# A minibinder on the surface of a sponge glycosyltransferase

## The surface and the starting point

Let's start with the surface the binder covers. It has an exposed strand whose backbone can pair with another strand, a greasy patch built largely from helices, and a few charged residues around the rim. It belongs to a glycosyltransferase 25 family member from *Amphimedon queenslandica*, and the chain shown may be one domain of it.

Target sequence: MRTVLILEDDIDFQPNFKSNLKRTLQEVNSHDPDWDLVYVGRKELSPNVESIIPGTKNLVIPRYSYWTLGYIISNRGAEKLIAGRPFDNILPVDEYIPIMYNDHPENDWVHYYENTTRDLRVYSAYPLLVYPTHFAGDKGWYSDTEPPIEVL

Starting binder: RYLTRYVVTIDENGRPSIRKTSQRLVDLDDDDDDDIVVVRVKQVDGELYLDVVSDDDDPEFVIALAIFFLQ

Folding the sequences together gives this model.
């Protein structure tokens, strides 16, 4: 099974990003081998109702989110997202993903996809593994800048 | 491993297309079994670039996924 990590350009990484990513993948594979997508960076809108999944230490089921900074996607997840025909409707990808896991608050936008199979199985790392580069004023924060991608 | 840059454009018919613009072999010494393809998404002047690190020199799955970002 091929797994893809998709990252926005202007992000910072949490310390120990590589080991935390590996742990998140191990936990989601054990919890739900049929997972489609795992957020590693997003805007958390409802953190107080997103409980740690029993049996894991670093995994939650996310509620509606936007500002998607990074996610891991499986081959199945990619196929589901493309099958929903996102190019027939004008929505940003970070709004499309919550529609596909049935947790988007804007009924008018959800209506564009009423005839689409929406069965995306989505999880999120907790705590998040990436943050926006302009993460406010936290000079004591450093990032582990050792992802496998060199910035070109 | 390969580090490949793709450019994603919209043609005159409104259809997305993906073109490889460069590729080089990179020596990553601590990647001892990663099956993970890493994609860095960049948008400059209305053009979408994907920087992809993969064991494959032609990761078709990633290219198909990249079309998804053209909204």
């Amino acid at each position: 099974m091929r797994t893809v990590l998709i990252l926005e350009d202007d992000i910072d990484f949490q310390p120990n990003f590589k080991s935390n990513l590996k742990r998140t993948l191990q936990e989601v594979n054990s919890h739900d081998p049929d997972w489609d997508l795992v957020y590693v960076g997003r805007k958390e809108l409802s953190p107080n109702v997103e409980s740690i999944i029993p049996g894991t230490k670093n995994l939650v089921i996310p509620r509606y989110s936007y500002w998607t900074l990074g996610y891991i996607i499986s081959n199945r997840g990619a196929e589901k997202l493309i099958a929903g025909r996102p190019f027939d409707n004008i929505l940003p990808v970070d709004e499309y993903i919550p529609i596909m896991y049935n947790d988007h608050p804007e009924n008018d936008w959800v209506h564009y996809y009423e005839n689409t199979t929406r069965d995306l199985r989505v999880y999120s790392a907790y705590p998040l593994l990436v943050y926006p580069t302009h993460f406010a004023g936290d000079k004591g924060w450093y990032s582990d800048t050792e992802p496998p991608i060199e910035v070109l | 491993r390969y580090l490949t840059r793709y450019v994603v454009t919209i043609d005159e018919n409104g259809r997305p297309s993906i073109r490889k613009t460069s590729q080089r072999l990179v020596d990553l010494d601590d990647d001892d079994d990663d099956d993970i393809v890493v994609v860095r998404v960049k948008q400059v002047d209305g053009e979408l670039y994907l920087d992809v690190v993969s064991d494959d020199d032609d990761p078709e799955f990633v290219i198909a996924l990249a079309i998804f970002f053209l909204q």

The starting binder laid its third strand, Val37 to Lys42, along target residues Thr3 to Asp9, and rested its helix, Phe61 to Leu70, on the greasy patch. Everything here, structures and binding outcomes alike, was predicted from modelled complexes, not measured. Each variant was built on the best design so far and compared with it.

## The paired strand and its surroundings

The first variant carried two replacements: Ile36→Tyr, early in the binder's third strand, and Gln71→Gly, at the chain's end. With both tagged, the binder was predicted to bind the target as before. Ile36 had made only light contact with target Thr3, Leu5, Leu21 and Leu25; Tyr36 lay more firmly against Thr3, Leu5, Leu21 and Ile72. Gly71 gave up a glancing touch on target Pro92, while binder Asp32 gained a salt bridge with target Lys18. Gains and losses may simply have offset each other.

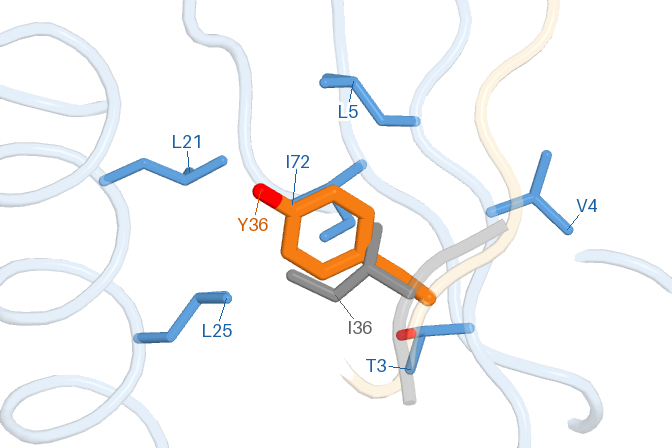
Close-up of Ile36→Tyr, with the old side chain in gray, the new one in orange and target residues including Thr3, Leu5, Leu21 and Ile72 in blue. The close-ups each come from a single predicted structure, whose polar contacts are dashed; only those that persist from model to model count as bonds in the text.

Next came Val41→Leu, near the far end of the same strand. Once it was made, the predicted interaction with the target was preserved as in the best design so far. The backbone hydrogen bonds from position 41 to target Leu7 and Asp9 stayed, and Leu41 added contact with Ile6. On the helix, binder Ile67 lost Phe87, and Phe68 exchanged Pro86 for Arg85. Both side chains are nonpolar, which probably made this an easy exchange.

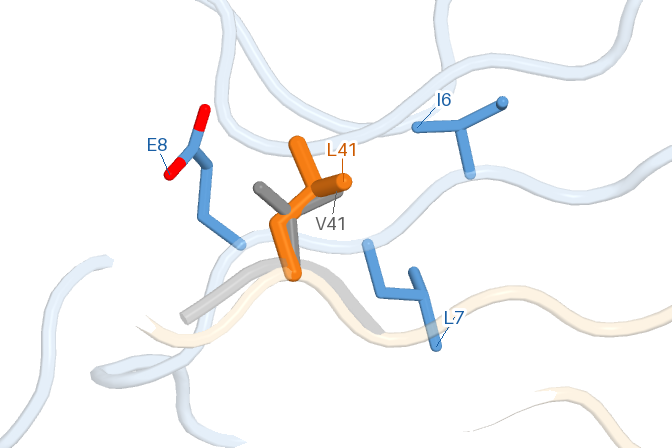
Close-up of Val41→Leu beside target residues Ile6, Leu7 and Glu8.

Then Leu28→Val, in a binder loop. Flagging this one: predicted to be indistinguishable from the best design so far. Neither side chain held a lasting contact with the target, though Ile67 lost Phe87 and Phe68 lost Pro86 over on the helix. With so little direct contact, position 28 probably mattered little to binding.

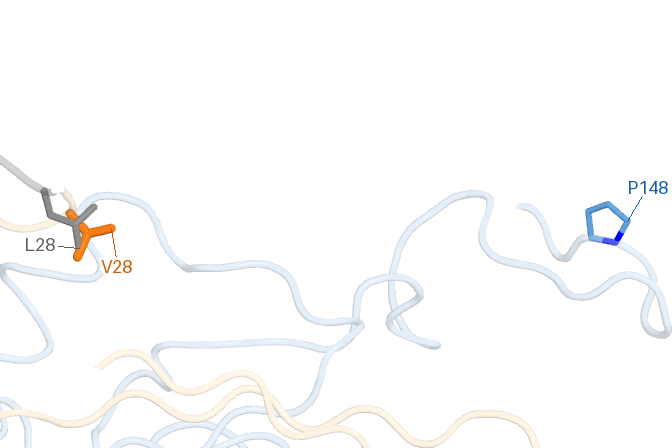
Close-up of Leu28→Val, with target residue Pro148 drawn.

## The helix face and the end of the strand

The next variant made one replacement, Phe69→His, near the end of the binder's helix. With that tagged, the binder was predicted to bind the target more readily. Phe69 had rested on target Ile6 and Tyr71. His69 let go of Ile6, kept its contact with Tyr71, added a hydrogen bond to it, and reached Val93. Histidine is both aromatic and polar, which may be why it suited a tyrosine neighbor. His69 was carried forward.

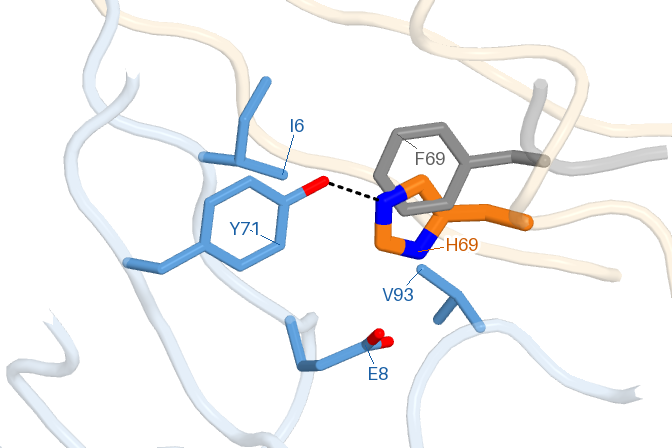
Close-up of Phe69→His beside target residues Ile6, Glu8, Tyr71 and Val93.

Two replacements followed together: Leu3→Val, in the binder's first strand, and Lys42→Trp, at the end of the third. Once they were made, the interaction with the target was predicted to be undermined. Lys42 had both lain against target Asp9 and formed a salt bridge with it; Trp42 kept the contact but not the salt bridge. Val3 picked up target Glu150, while Arg40 lost Leu7 and Val62 lost Val4. Losing a positive charge opposite an aspartate is a likely cause, but the pair was never separated. His69 stayed in the best design so far, without these two.

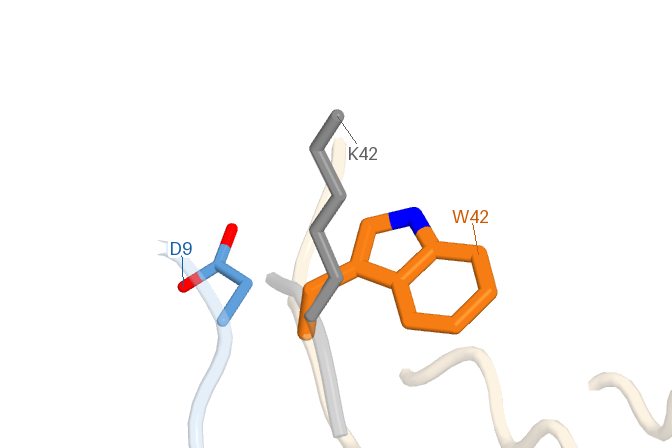
Close-up of Lys42→Trp beside target residue Asp9.

Back to position 36, now with a helix partner: Ile36→Val and Phe68→Leu. Flagging the pair: probably indistinguishable from the best design so far, by the model's estimate. Ile36 had touched target Leu25, and Val36 touched Thr3 instead. Phe68 had sat among Leu81, Ile82, Val93 and Tyr96; Leu68 kept Leu81 and met Pro86. Both new side chains were smaller but still nonpolar, which may be why the patch accepted them.

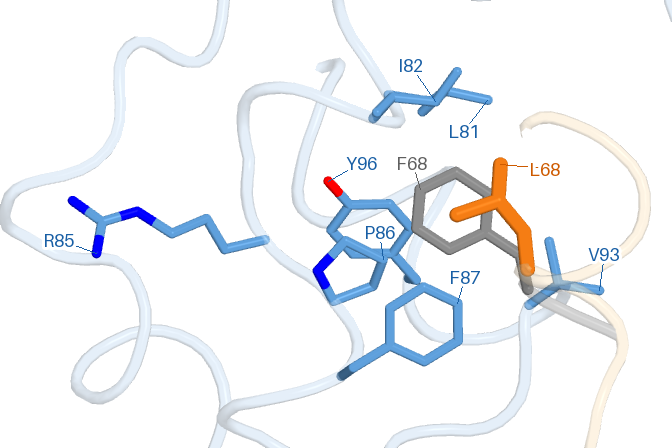
Close-up of Phe68→Leu beside target residues including Leu81, Ile82, Pro86, Val93 and Tyr96.

Phe68→Leu then returned with a different partner, Phe61→Met, at the start of the helix. With the two tagged, the binder was predicted to bind the target more readily. Phe61 had spread over target Arg2, Val4, Asn75 and Ala78; Met61 kept only Val4 and Ala78. Leu68 held Leu81, Ile82 and Tyr96 but gave up Val93. Neither position gained a contact, so the contacts don't explain the improvement. Phe68→Leu had changed little beside Ile36→Val, which hints at Met61, but no variant tested Met61 alone. Both replacements were carried forward.

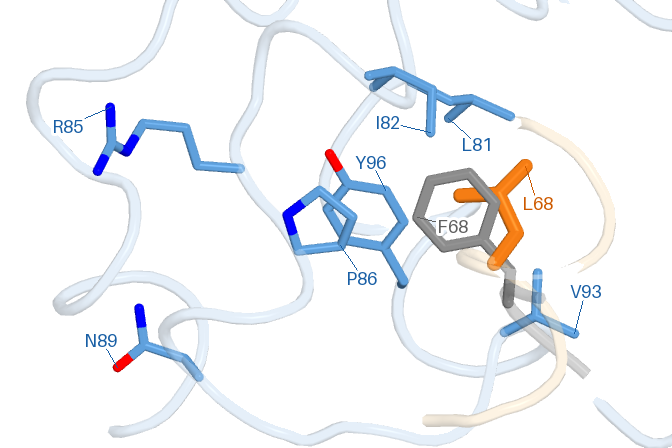
Close-up of Phe68→Leu beside target residues including Leu81, Ile82, Val93 and Tyr96.

## Mid-strand and the helix core

The next pair was Arg40→Pro, in the middle of the pairing strand, and Gln71→Asn, at the chain's end. Once these were made, the predicted interaction with the target was severely undermined. Arg40 had lain along target Leu7 and Asp9, its side chain hydrogen-bonded to the backbone of Glu8 and Asp9. Pro40 kept only a faint touch on Leu7. Asn71 settled against Pro92, and scattered contacts appeared elsewhere, including a backbone hydrogen bond from Asp35 to Thr3. Proline generally fits badly inside a paired strand, so it is the likelier culprit, though the two came together. Arg40 and Gln71 stayed.

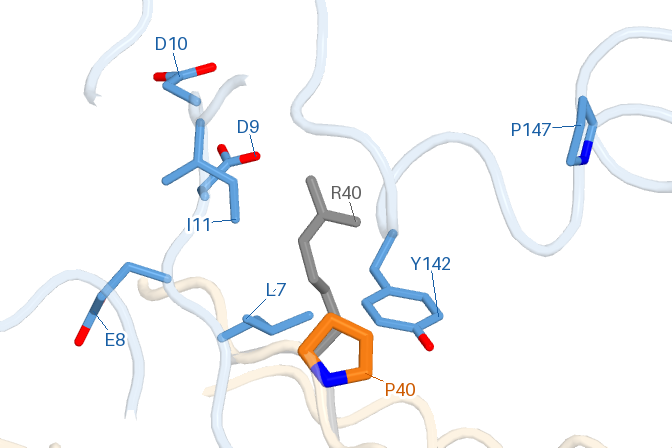
Close-up of Arg40→Pro beside target residues including Leu7, Glu8, Asp9 and Pro147.

Then came Pro16→Ile, in the binder's second strand, with Leu65→Ile, midway along the helix. Flagging this pair: probably tighter than the best design so far, according to the prediction. Position 16 had no lasting contact with the target before or after, and position 65 rested on target Ile6 both times. The one new contact was between binder Ile10 and target Phe87. That is thin evidence for a cause; isoleucine generally suits a strand better than proline, so a steadier binder is possible. Both replacements were carried forward, with no way to divide the credit.

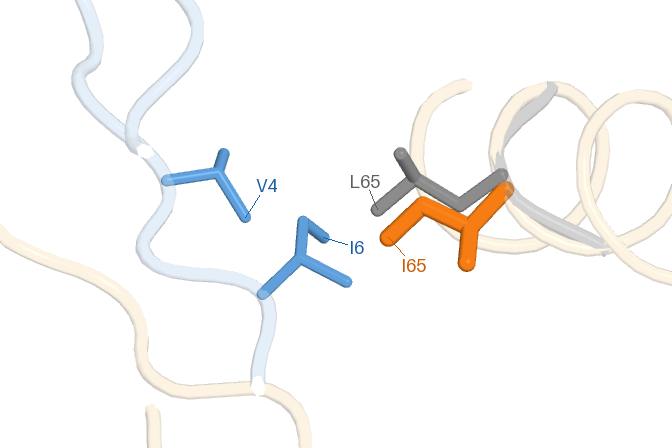
Close-up of Leu65→Ile beside target residues Val4 and Ile6.

Val37→Ile came next, near the start of the pairing strand. With it tagged, the binder was predicted to bind the target as before. Either side chain lay against target Arg2 and Val4, and the backbone hydrogen bonds to Thr3 and Leu5 were unchanged. The two residues are so alike that this spot probably had room for either.

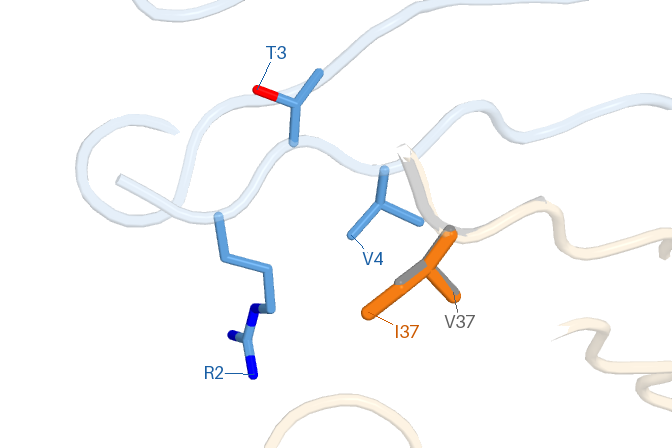
Close-up of Val37→Ile beside target residues Arg2, Thr3 and Val4.

Position 40 was then revisited with Arg40→Val, again alongside Gln71→Asn. Once both were made, the interaction was predicted to be preserved as in the best design so far. Arg40 had touched Leu7 and hydrogen-bonded through its side chain to the backbone of Glu8; Val40 met Asp9 and Pro147 instead. Asn71 still made only light contacts, around Pro92. Val38 gained Leu152, and Leu68 lost Tyr96. New nonpolar contact may have made up for the lost hydrogen bond, and losing arginine need not be ruinous in itself.

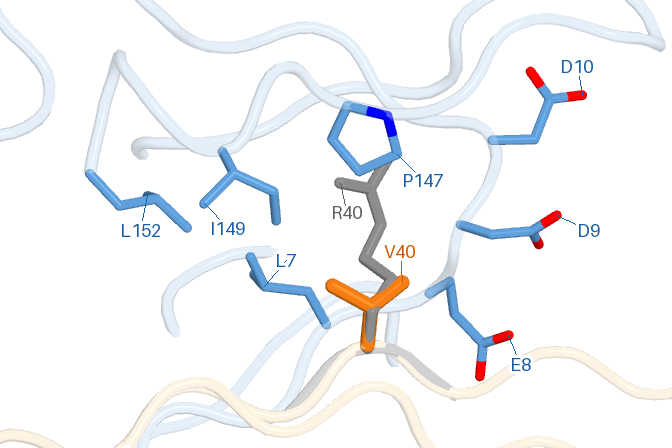
Close-up of Arg40→Val beside target residues including Leu7, Glu8, Asp9, Pro147 and Leu152.

On the helix, a single replacement: Ile65→Asp. Flagging it: probably far looser than the best design so far, as modelled. Ile65 had sat against target Ile6. Asp65 lost that contact, formed a hydrogen bond to Tyr71 and lay near Ile73 and Ala78. Around it, Ile10 lost Phe87, Met61 lost Val4 and Ala64 lost Ile82. A negative charge among nonpolar residues is a likely reason, and one hydrogen bond evidently didn't compensate. Ile65 stayed.

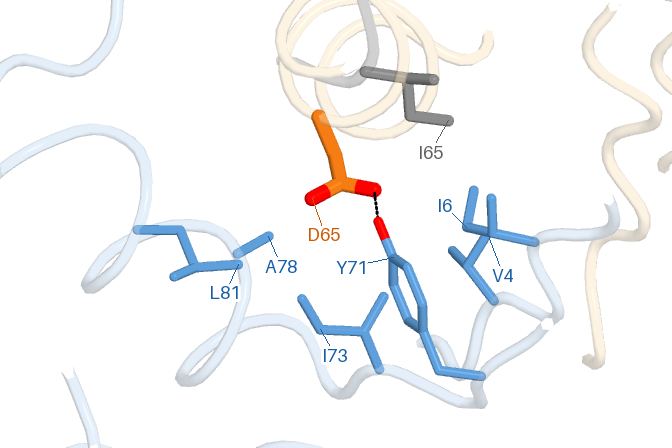
Close-up of Ile65→Asp beside target residues including Ile6, Tyr71, Ile73 and Ala78.

## The start of the strand and its neighbors

Asp35→Asn, in the loop leading into the pairing strand, was combined with Val37→Ile. With both tagged, the binder was predicted to bind the target as before. Asp35 had made a backbone hydrogen bond to target Thr3, where Asn35 made only a light touch. Ile37 repeated every contact of Val37, and Leu70 gained Phe87. The strand's other backbone bonds may have been enough to hold this end in place.

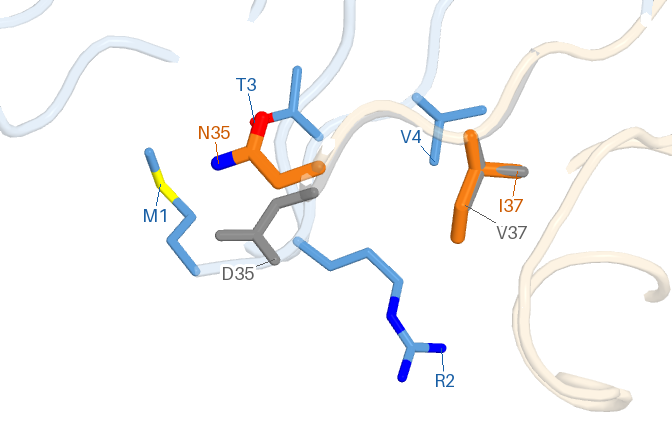
Close-up of Val37→Ile and Asp35→Asn beside target residues Met1, Arg2, Thr3 and Val4.

Val37→Ile also appeared with Gln71→Asn. Once they were made, the predicted interaction was preserved as in the best design so far. Ile37 kept the contacts with Arg2 and Val4 and the backbone bonds to Thr3 and Leu5, and position 71 still only grazed Pro92. Both were close chemical matches, so little change is unsurprising.

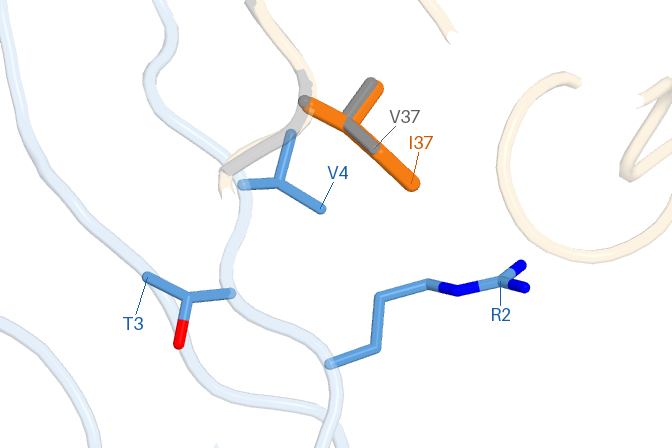
Close-up of Val37→Ile, tested with Gln71→Asn, beside target residues Arg2, Thr3 and Val4.

Asp35→Asn was then tested alone. Flagging it: predicted to be indistinguishable from the best design so far. The backbone hydrogen bond to Thr3 again gave way to a light touch, so that one bond was probably not critical.

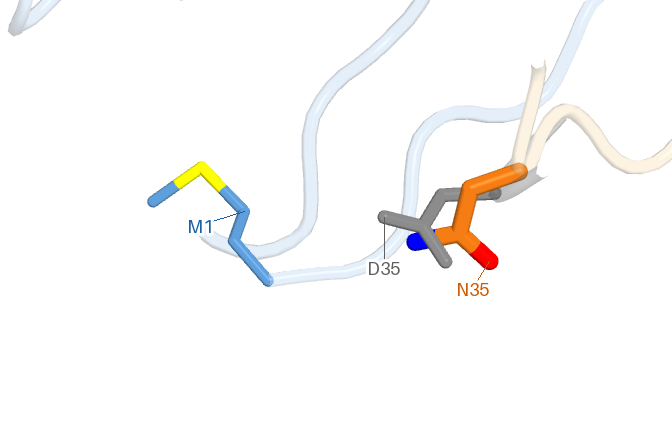
Close-up of Asp35→Asn, with target residue Met1 drawn.

Arg40→Val was also tested alone. With it tagged, the binder was predicted to bind the target as before. Val40 gave up Leu7 and the bond to the Glu8 backbone for contact with Asp9, Pro147 and Ile149, while Val38 gained Leu152 and Val41 gained Glu8. Nonpolar contact probably stood in for the polar one here too.

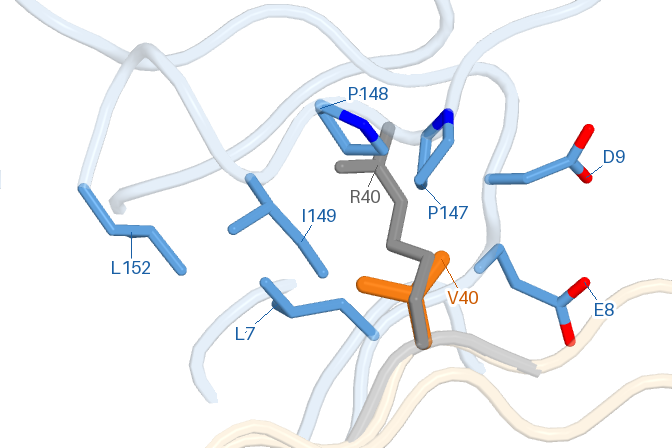
Close-up of Arg40→Val beside target residues including Leu7, Glu8, Asp9, Pro147 and Ile149.

## What this target wants from a binder

The best design overall carried Phe69→His, Phe61→Met, Phe68→Leu, Pro16→Ile and Leu65→Ile, and was predicted to bind far better than the starting binder.

Best design: RYLTRYVVTIDENGRISIRKTSQRLVDLDDDDDDDIVVVRVKQVDGELYLDVVSDDDDPEMVIAIAILHLQ

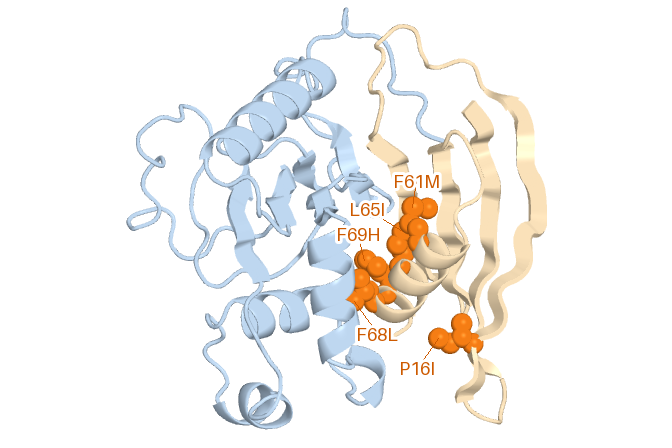
The whole final complex, with the target in pale blue, the binder in pale orange and the side chains that differ from the start as orange spheres.

The predictions favor a binder strand paired with target residues Thr3 to Asp9. Positions 37, 39 and 41 carry that pairing through their backbones; valine or isoleucine served at 37, and valine or leucine at 41. Position 40 accepted arginine or valine, but proline is best avoided: it fared badly beside Asn71, which was harmless in two other pairs. At position 42, a lysine facing Asp9 looks worth keeping, though tryptophan was tried only alongside Leu3→Val.

On the helix, position 65 wants a nonpolar side chain and should not carry aspartate. Position 68 accepted phenylalanine or leucine, and histidine was favored at 69, next to Tyr71. Methionine at 61 looks promising but was never tested alone, and the same goes for isoleucine at 16. Positions 28, 35, 36 and 71 tolerated the changes tried, so they offer freedom more than leverage.